Q: The target is a winged helix-turn-helix transcriptional regulator: MVSDDVRELIGRKRTIEILELLVASDRLNYTEIENEIASSSDTITDALDLLCEHELVERVEEGPKNVKYNATETGQDFHRAIEAIEDMLSE

The starting binder is a nanobody, numbered sequentially along its chain: QLQLVESGGGLVQAGGSLRLSCTASGSTAAMGWFRQGPGKEREFVAVIDTKFGITYYVDSVKGRFTISRDNAKNTLYLQMNSLKSEDTAVYYCAAIVLRGGEKYLYWGKGTRVTVSS

Co-folded model of the target and the binder:
């Protein structure tokens, strides 16, 4: 039932944490994300690449050398799915 | 008012298998299984979200139980393998419905599973 891709996404805490940050915020550049996530640059980069690969996050070019990250509609839906599971667990 | 109807419970020997079903009368955001053993509080077993199929299991059933859903039929399944006596419980189907920004939790009446040594 659960795809291998979904299991990889939820198995990496930083991936879900970064998605949550982007759902709660306007577009953020890499430095803004790095300031909020206590992790190495490699870990943050790998998580962003994974989120973009699965179309949960998109890269938005806002000018030369000005790339920002944004949660897509699918990313927002995925975050809501995680919240629904957490709500069930609280019962 | 969402209706949840469980089936599939019964008596089985340890090491055996059972498959529980739960049919929902309408759309859900997530569905799951809880169980209540003799003299115990109700405990979470497994959950699956409707849209992405994200699952989560209590540690004691990982690798033995599989939750799944047929979205076309609004039907939830729990495949229970390698059953142990401690799995003896009434199993309850539960569902979350999101409506108008509100969360609603619904419960089935339960189906009994007895695992004999």
């Amino acid at each position: 039932m659960v795809s291998d891709d979904v299991r990889e996404l939820i198995g990496r805490k930083r991936t879900i944490e970064i998605l949550e940050l982007l759902v709660a915020s306007d577009r953020l550049n890499y430095t803004e994300i790095e300031n909020e996530i206590a992790s190495s640059s490699d870990t943050i980069t790998d998580a962003l690449d994974l989120l973009c690969e699965h179309e949960l996050v998109e890269r938005v070019e806002e000018g030369p050398k000005n790339v920002k990250y944004n949660a897509t509609e699918t990313g927002q839906d995925f975050h809501r799915a995680i919240e629904a599971i957490e709500d069930m667990l609280s019962e | 008012q969402l209706q949840l109807v469980e089936s599939g419970g019964g008596l089985v020997q340890a090491g055996g298998s059972l498959r529980l079903s739960c049919t929902a009368s309408g759309s859900t955001a997530a569905m799951g299984w809880f169980r209540q053993g003799p003299g115990k509080e109700r405990e979470f077993v497994a959950v699956i979200d409707t849209k992405f199929g994200i699952t989560y299991y209590v540690d004691s059933v990982k690798g033995r139980f599989t939750i799944s859903r047929d979205n076309a039929k609004n039907t939830l399944y729990l495949q229970m393998n390698s059953l142990k006596s401690e799995d003896t419980a009434v199993y309850y189907c539960a569902a979350i419905v999101l409506r108008g920004g509100e969360k609603y939790l619904y419960w089935g009446k339960g189906t009994r599973v007895t695992v004999s040594s």

A: The structures and outcomes here are all predictions, with no measurements behind them.

Q: What happens with I54V in the binder?

A: Ile54 lies against the target's helical residues Val6, Ile10, Phe78, Ile82 and Ile85. The predicted effect is neutral, so the starting sequence remains the working design. Valine keeps Ile10, Phe78 and Ile85 but loses the others, and binder Lys51 and Ala94 lose some packing too. A smaller branched side chain apparently covers enough of this hydrophobic patch.

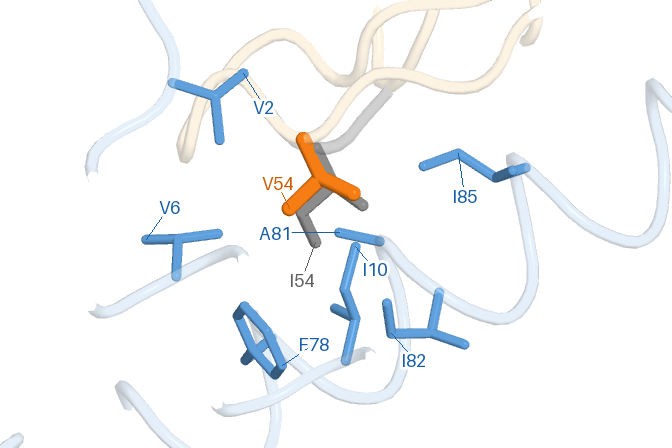
I54V is shown with the old side chain in gray, the new in orange, and target residues including Ile10, Phe78 and Ile85 in blue. Each close-up shows one of several predicted models, with close polar atoms joined by dashes; only those that persist from model to model count as bonds in the text.

Q: How does G32M fare?

A: Binder Gly32 only grazes target Met88. This mutant comes out behind in the prediction and is dropped. It has no reliable placement on the target, so its contacts are unknown, but there may be little room for a side chain here.

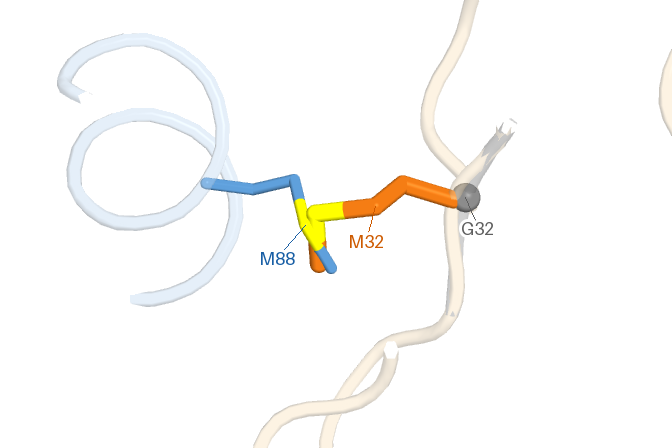
G32M is overlaid on the earlier pose beside target Met88.

Q: And G32D, at that same glycine near target Met88?

A: The predicted effect is strongly negative, and glycine stays. Again the complex is uncertain. Aspartate would add both bulk and charge beside a nonpolar side chain, which could be costly if it has to shed water.

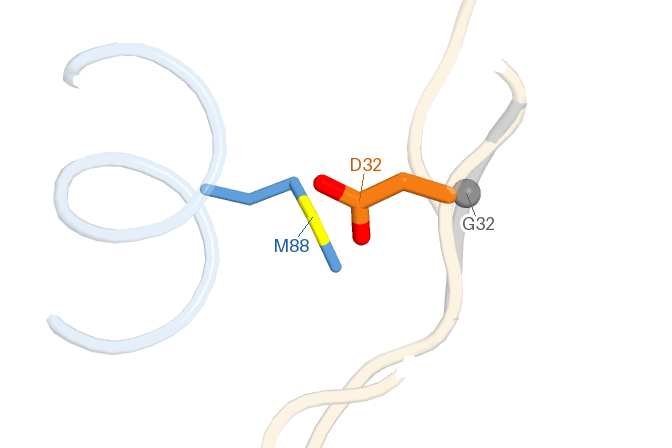
G32D is overlaid on the earlier pose with target Met88.

Q: What about D49F+G53M?

A: Binder Asp49 rests against target Ala81 and Ile85, while binder Gly53 brushes target Met1 and Val2. The pair comes out behind in the prediction and is set aside. No dependable arrangement emerges. Both swaps add bulk, so crowding is plausible, but neither can be blamed individually.

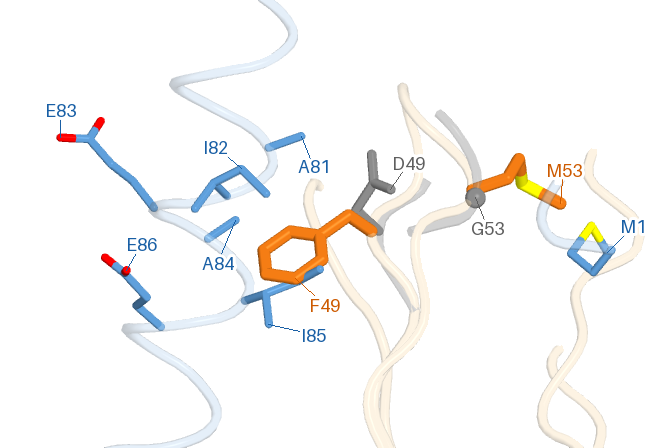
D49F+G53M is superimposed on the earlier pose near target Met1, Ala81 and Ile85.

Q: What does F52D do?

A: The ring of binder Phe52 sits along a target helix, touching Thr74, Asp77, Phe78 and Ala81. The mutant falls far behind in the prediction, so phenylalanine is retained. Its position is unresolved, but the swap presumably removes broad ring packing and brings a negative charge near target Asp77.

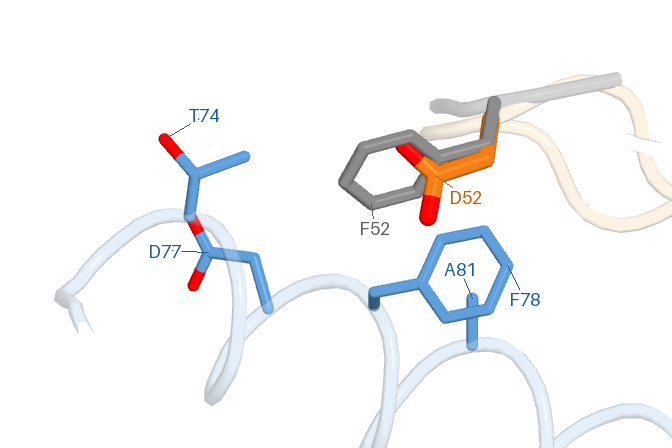
F52D is placed on the earlier pose among target Thr74, Asp77, Phe78 and Ala81.

Q: How does I48L compare?

A: Binder Ile48 has only a glancing contact with target Met1. The prediction is about level, leaving the working design unchanged. Leucine makes no consistent target contact, and binder Ala94 loses its packing against target Met88. Position 48 seems to contribute little directly to the interface.

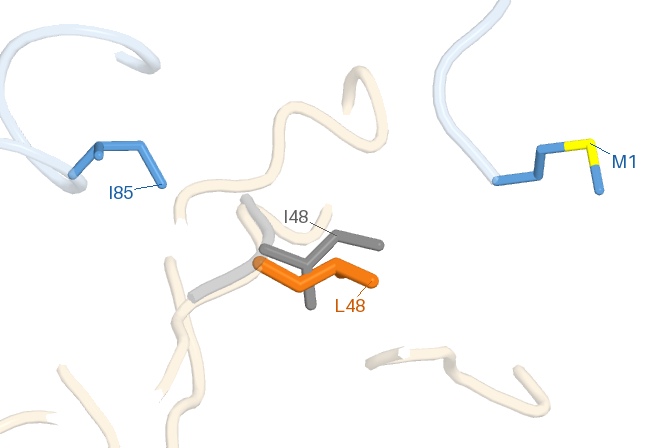
I48L appears with target Met1 and Ile85.

Q: What comes of D49M, replacing the aspartate that meets target Ala81 and Ile85?

A: Its predicted effect is negative, and binder Asp49 stays. The new contacts cannot be assigned with confidence. Methionine might seem suited to those nonpolar neighbors, but both mutants that enlarge this position do worse, suggesting that a short side chain fits better.

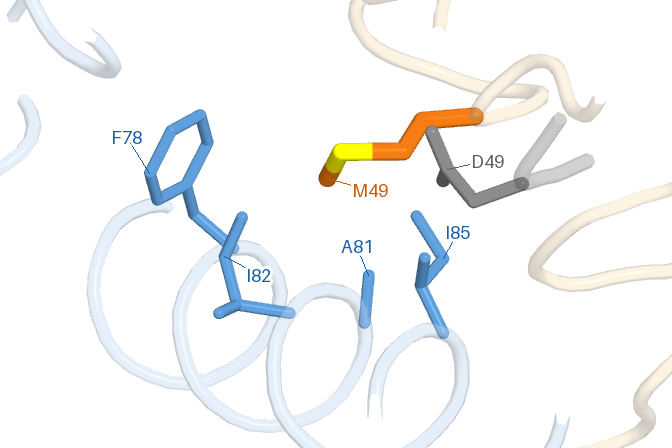
D49M is shown with target Phe78, Ala81, Ile82 and Ile85.

Q: And A94L?

A: The methyl group of binder Ala94 touches target Met88. Leucine comes out behind in the prediction and is not kept. There is no trustworthy model of its fit, though a larger side chain may take up space that Met88 needs.

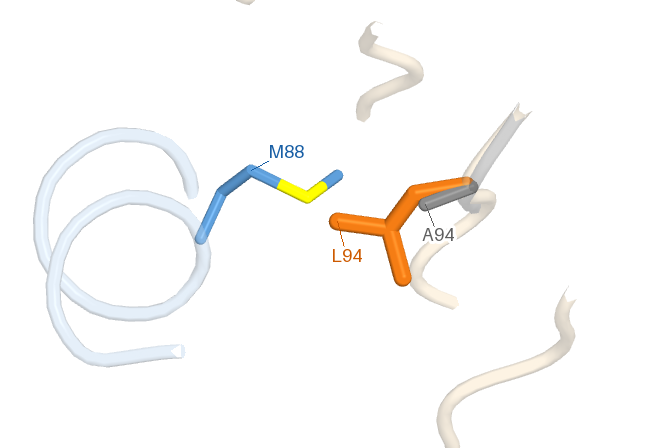
A94L is superimposed on the earlier pose next to target Met88.

Q: What happens with L98R+K103Q?

A: Binder Leu98 has no regular partner on the target, while binder Lys103 leans on target Asp87 and forms a salt bridge with it. The predicted effect is positive, and this becomes the working design. Arg98 lies against target Arg80 and hydrogen-bonds to its backbone, despite their like charges. Gln103 touches target Ala84 and hydrogen-bonds to Asp87. These contacts may outweigh the lost salt bridge, but the credit cannot be divided between the swaps.

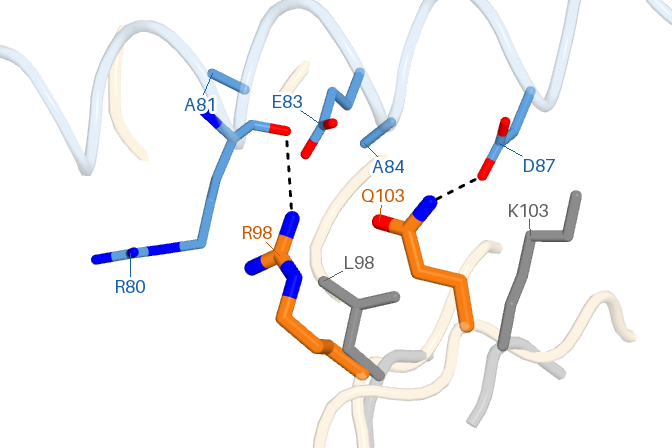
L98R+K103Q appears with target residues including Arg80, Ala84 and Asp87.

Q: How about F52M, at the ring touching target Thr74, Asp77, Phe78 and Ala81?

A: It comes out far behind the working design in the prediction and is discarded. The binder finds no convincing placement. Since methionine and aspartate both do poorly here, hydrophobicity alone seems insufficient, and the flat, rigid ring probably matters.

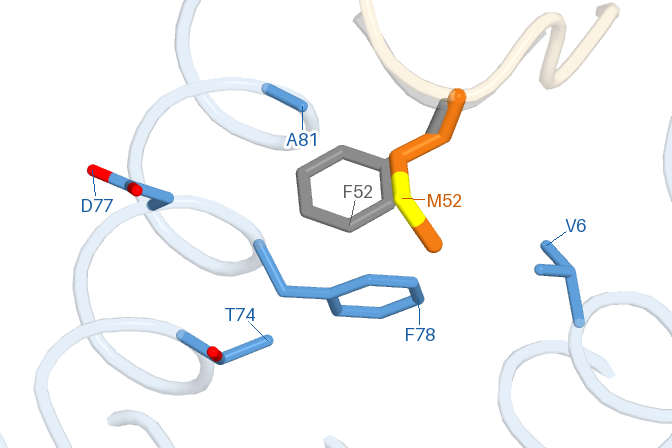
F52M is overlaid on the earlier pose near target Thr74, Asp77, Phe78 and Ala81.

Q: What does Q103N change?

A: Binder Gln103 contacts target Ala84 and hydrogen-bonds to target Asp87. Asparagine comes out ahead in the prediction and joins the working design. The shorter amide keeps the hydrogen bond but gives up Ala84. Meanwhile, binder Arg98 trades its backbone hydrogen bond for a salt bridge with target Glu83, and binder Trp107 gains contact with target Glu91. The benefit may come from these adjustments elsewhere.

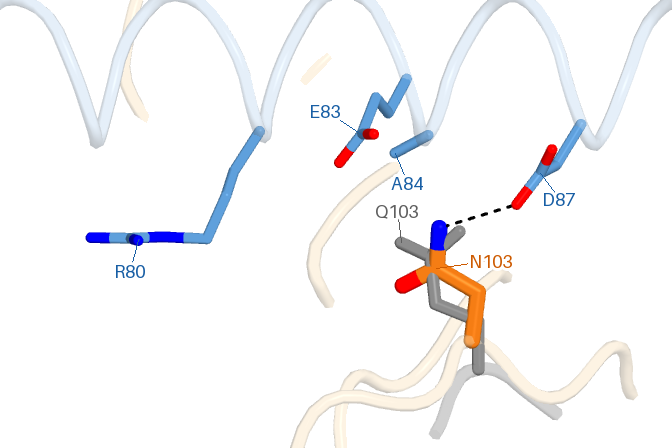
Q103N is shown with target Arg80, Glu83, Ala84 and Asp87.

Q: Where does I96M land?

A: In the working design, Ile96 touches target Ala84 and Met88. The swap has a negative predicted effect, so isoleucine remains. Methionine keeps Met88 but meets target Asp87 in place of Ala84. Exchanging a nonpolar neighbor for a charged one probably suits a hydrophobic side chain less well.

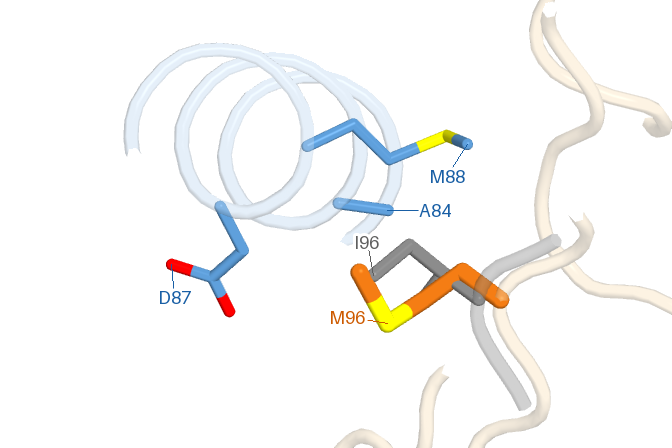
I96M appears beside target Ala84, Asp87 and Met88.

Q: And T55K+Y56L?

A: Binder Thr55 skims target Val2, and binder Tyr56 rests on target Leu89. The prediction shows little difference, and the pair is not carried forward. Lys55 has no persistent contact, and Leu56 only just reaches target Ile85 and Leu89. Binder Ala94 and Ile96 gain packing against target Met88 and Asp87, respectively, which may compensate.

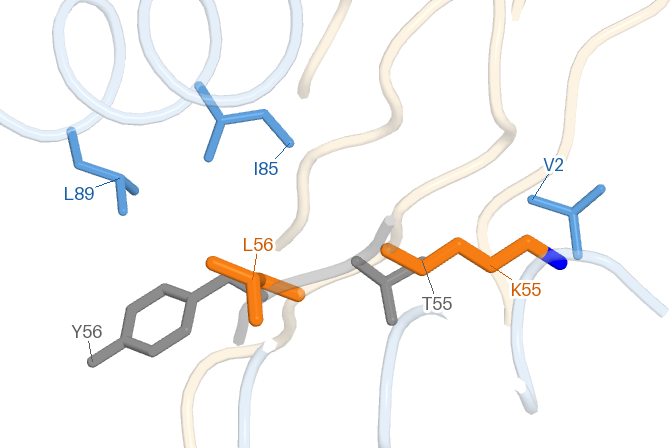
T55K+Y56L is shown with target Val2, Ile85 and Leu89.

Q: What is the result of G32A+G53R?

A: These binder glycines lightly touch the target, Gly32 at Met88 and Gly53 at Val2. Together the swaps have a large negative predicted effect, and both glycines stay. The complex is too uncertain to read. Crowding at position 32 would fit the earlier mutants, but the arginine could also be responsible.

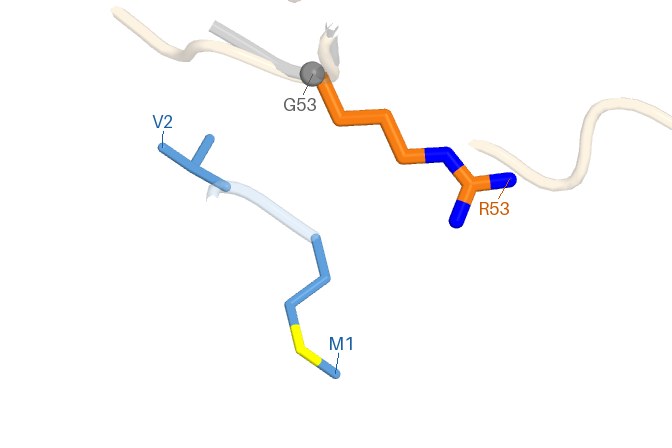
The G53R swap is overlaid on the earlier pose near target Met1 and Val2.

Q: How does K51T+G53S do?

A: Binder Lys51 lies against target Asp77 in a salt bridge, and binder Gly53 grazes target Val2. This mutant roughly ties in the prediction, so the working design stands. Thr51 has no stable target contact, while Ser53 brushes target Met1 and Val2. The salt bridge appears dispensable, at least alongside this serine.

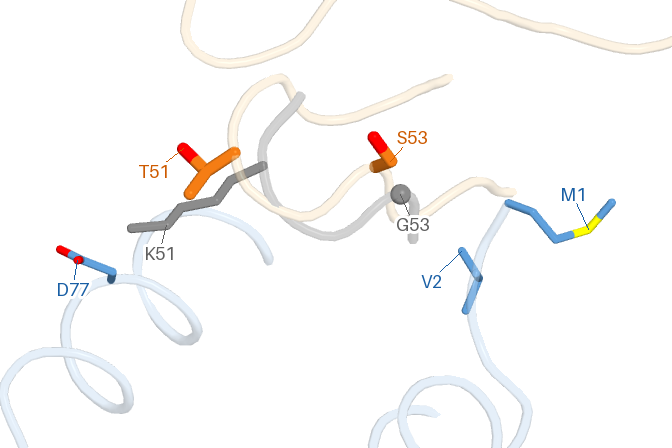
K51T+G53S appears with target Met1, Val2 and Asp77.

Q: What about G32I, at the glycine bordering target Met88?

A: The prediction puts it far behind, and it is dropped. The binder adopts a different pose, with Ile32 against target Phe78. That shift suggests the original arrangement cannot accommodate the side chain, in line with the other swaps at this position.

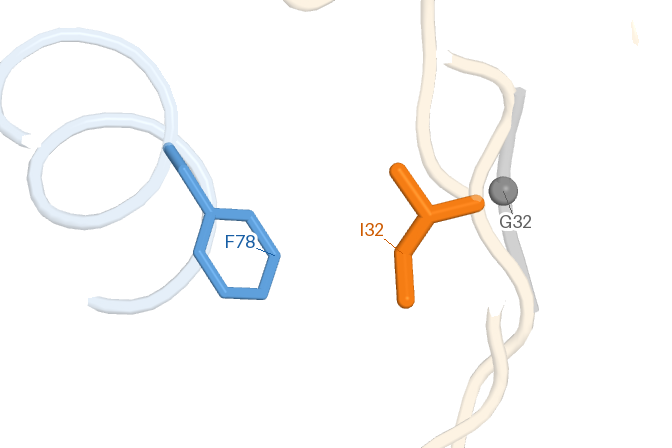
G32I is shown near target Phe78, with the old binder laid onto the new pose.

Q: And V47Y+G53V?

A: Binder Val47 nestles against target Ile85 and Met88, while binder Gly53 just reaches target Val2. The predicted effect is strongly negative, and neither swap is kept. No clear binding geometry emerges. Tyrosine may be too large for the space, although its effect cannot be separated from that of the new valine.

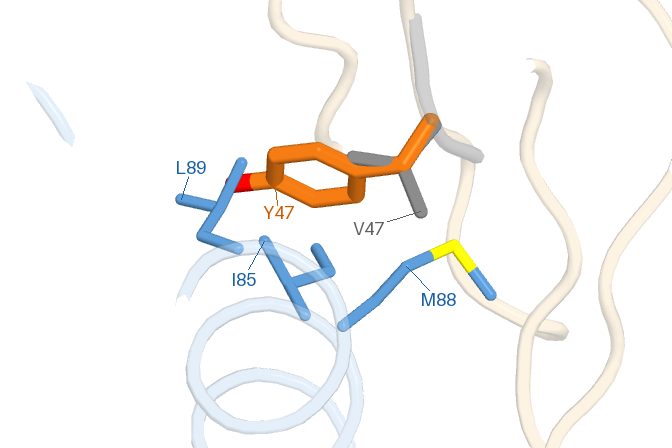
The V47Y swap is placed on the earlier pose with target Ile85, Met88 and Leu89.

Q: What happens with N103W?

A: Binder Asn103 hydrogen-bonds to target Asp87. Tryptophan comes out far behind in the prediction, so asparagine stays. The new contacts are undetermined, but a bulky ring is probably a poor substitute for a small amide beside this charged stretch of helix.

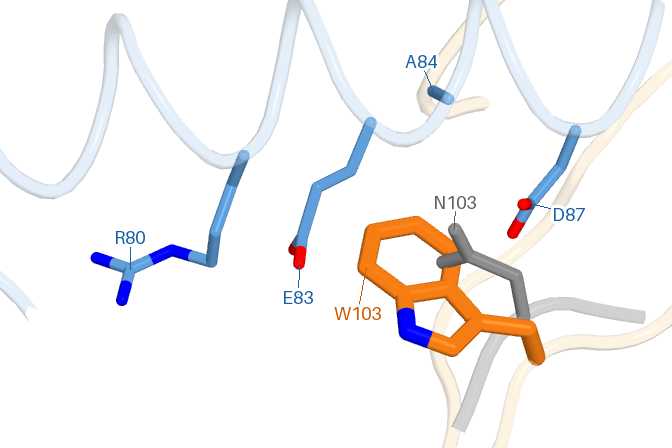
N103W is superimposed on the earlier pose with target Arg80, Glu83, Ala84 and Asp87.

Q: How does A29L fare?

A: Binder Ala29 makes only marginal contact with target Ala84. The mutant comes out ahead in the prediction and becomes the working design. Leu29 settles against Ala84, while binder Ile96 loses contact with target Met88 and binder Arg98 loses its salt bridge to target Glu83. Filling the space over the small alanine seems to be worth those losses.

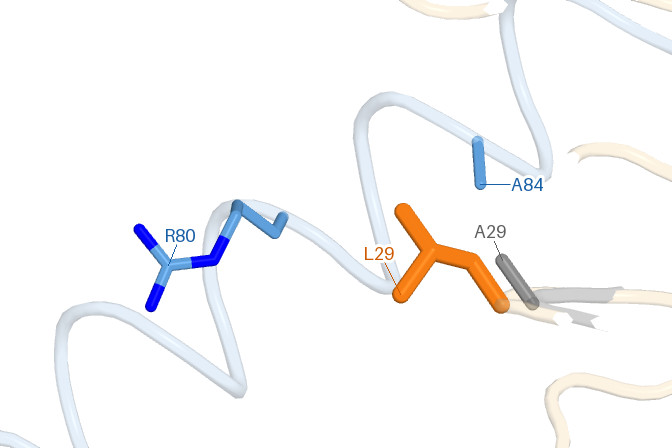
A29L is shown with target Arg80 and Ala84.

Q: Which design is best overall?

A: The one carrying A29L+L98R+K103N, which comes out far ahead of the start in the prediction and has a confidently modelled interface: QLQLVESGGGLVQAGGSLRLSCTASGSTLAMGWFRQGPGKEREFVAVIDTKFGITYYVDSVKGRFTISRDNAKNTLYLQMNSLKSEDTAVYYCAAIVRRGGENYLYWGKGTRVTVSS

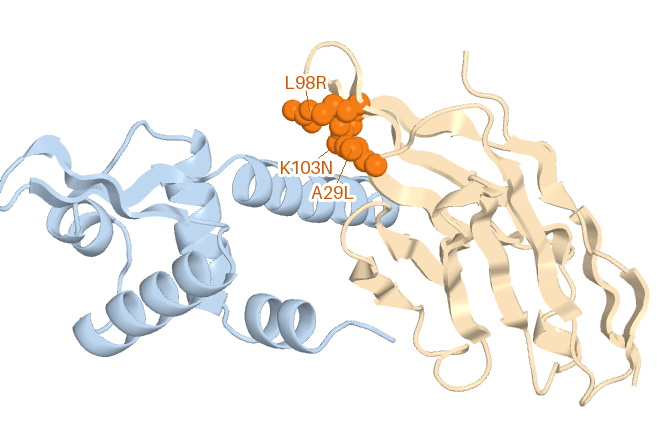
The whole final complex shows the target in pale blue and the binder in pale orange, with side chains that differ from the start as orange spheres.

Q: What does this target want from a binder?

A: The predictions favor closely fitted, largely hydrophobic coverage of its helices. That means an aromatic ring at binder position 52 against target Phe78 and Ala81, and isoleucine or valine at 54 against target Ile10, Phe78 and Ile85. Binder Phe34, Phe44 and Val47 cover the stretch from target Ile85 to Leu89, though those phenylalanines are never varied. Branched nonpolar residues, binder Leu29 and Ile96, suit target Ala84.

Along the polar edge, they favor a short amide at binder position 103 for target Asp87, accompanied by binder Arg98, whose separate contribution is unknown. They also favor keeping binder Gly32, Asp49 and Ala94 small. The swaps to avoid are those that enlarge these positions, remove the ring at 52, or put methionine at 96 or tryptophan at 103. Bulk at 47 or 53 is also suspect, though that evidence comes only from paired swaps.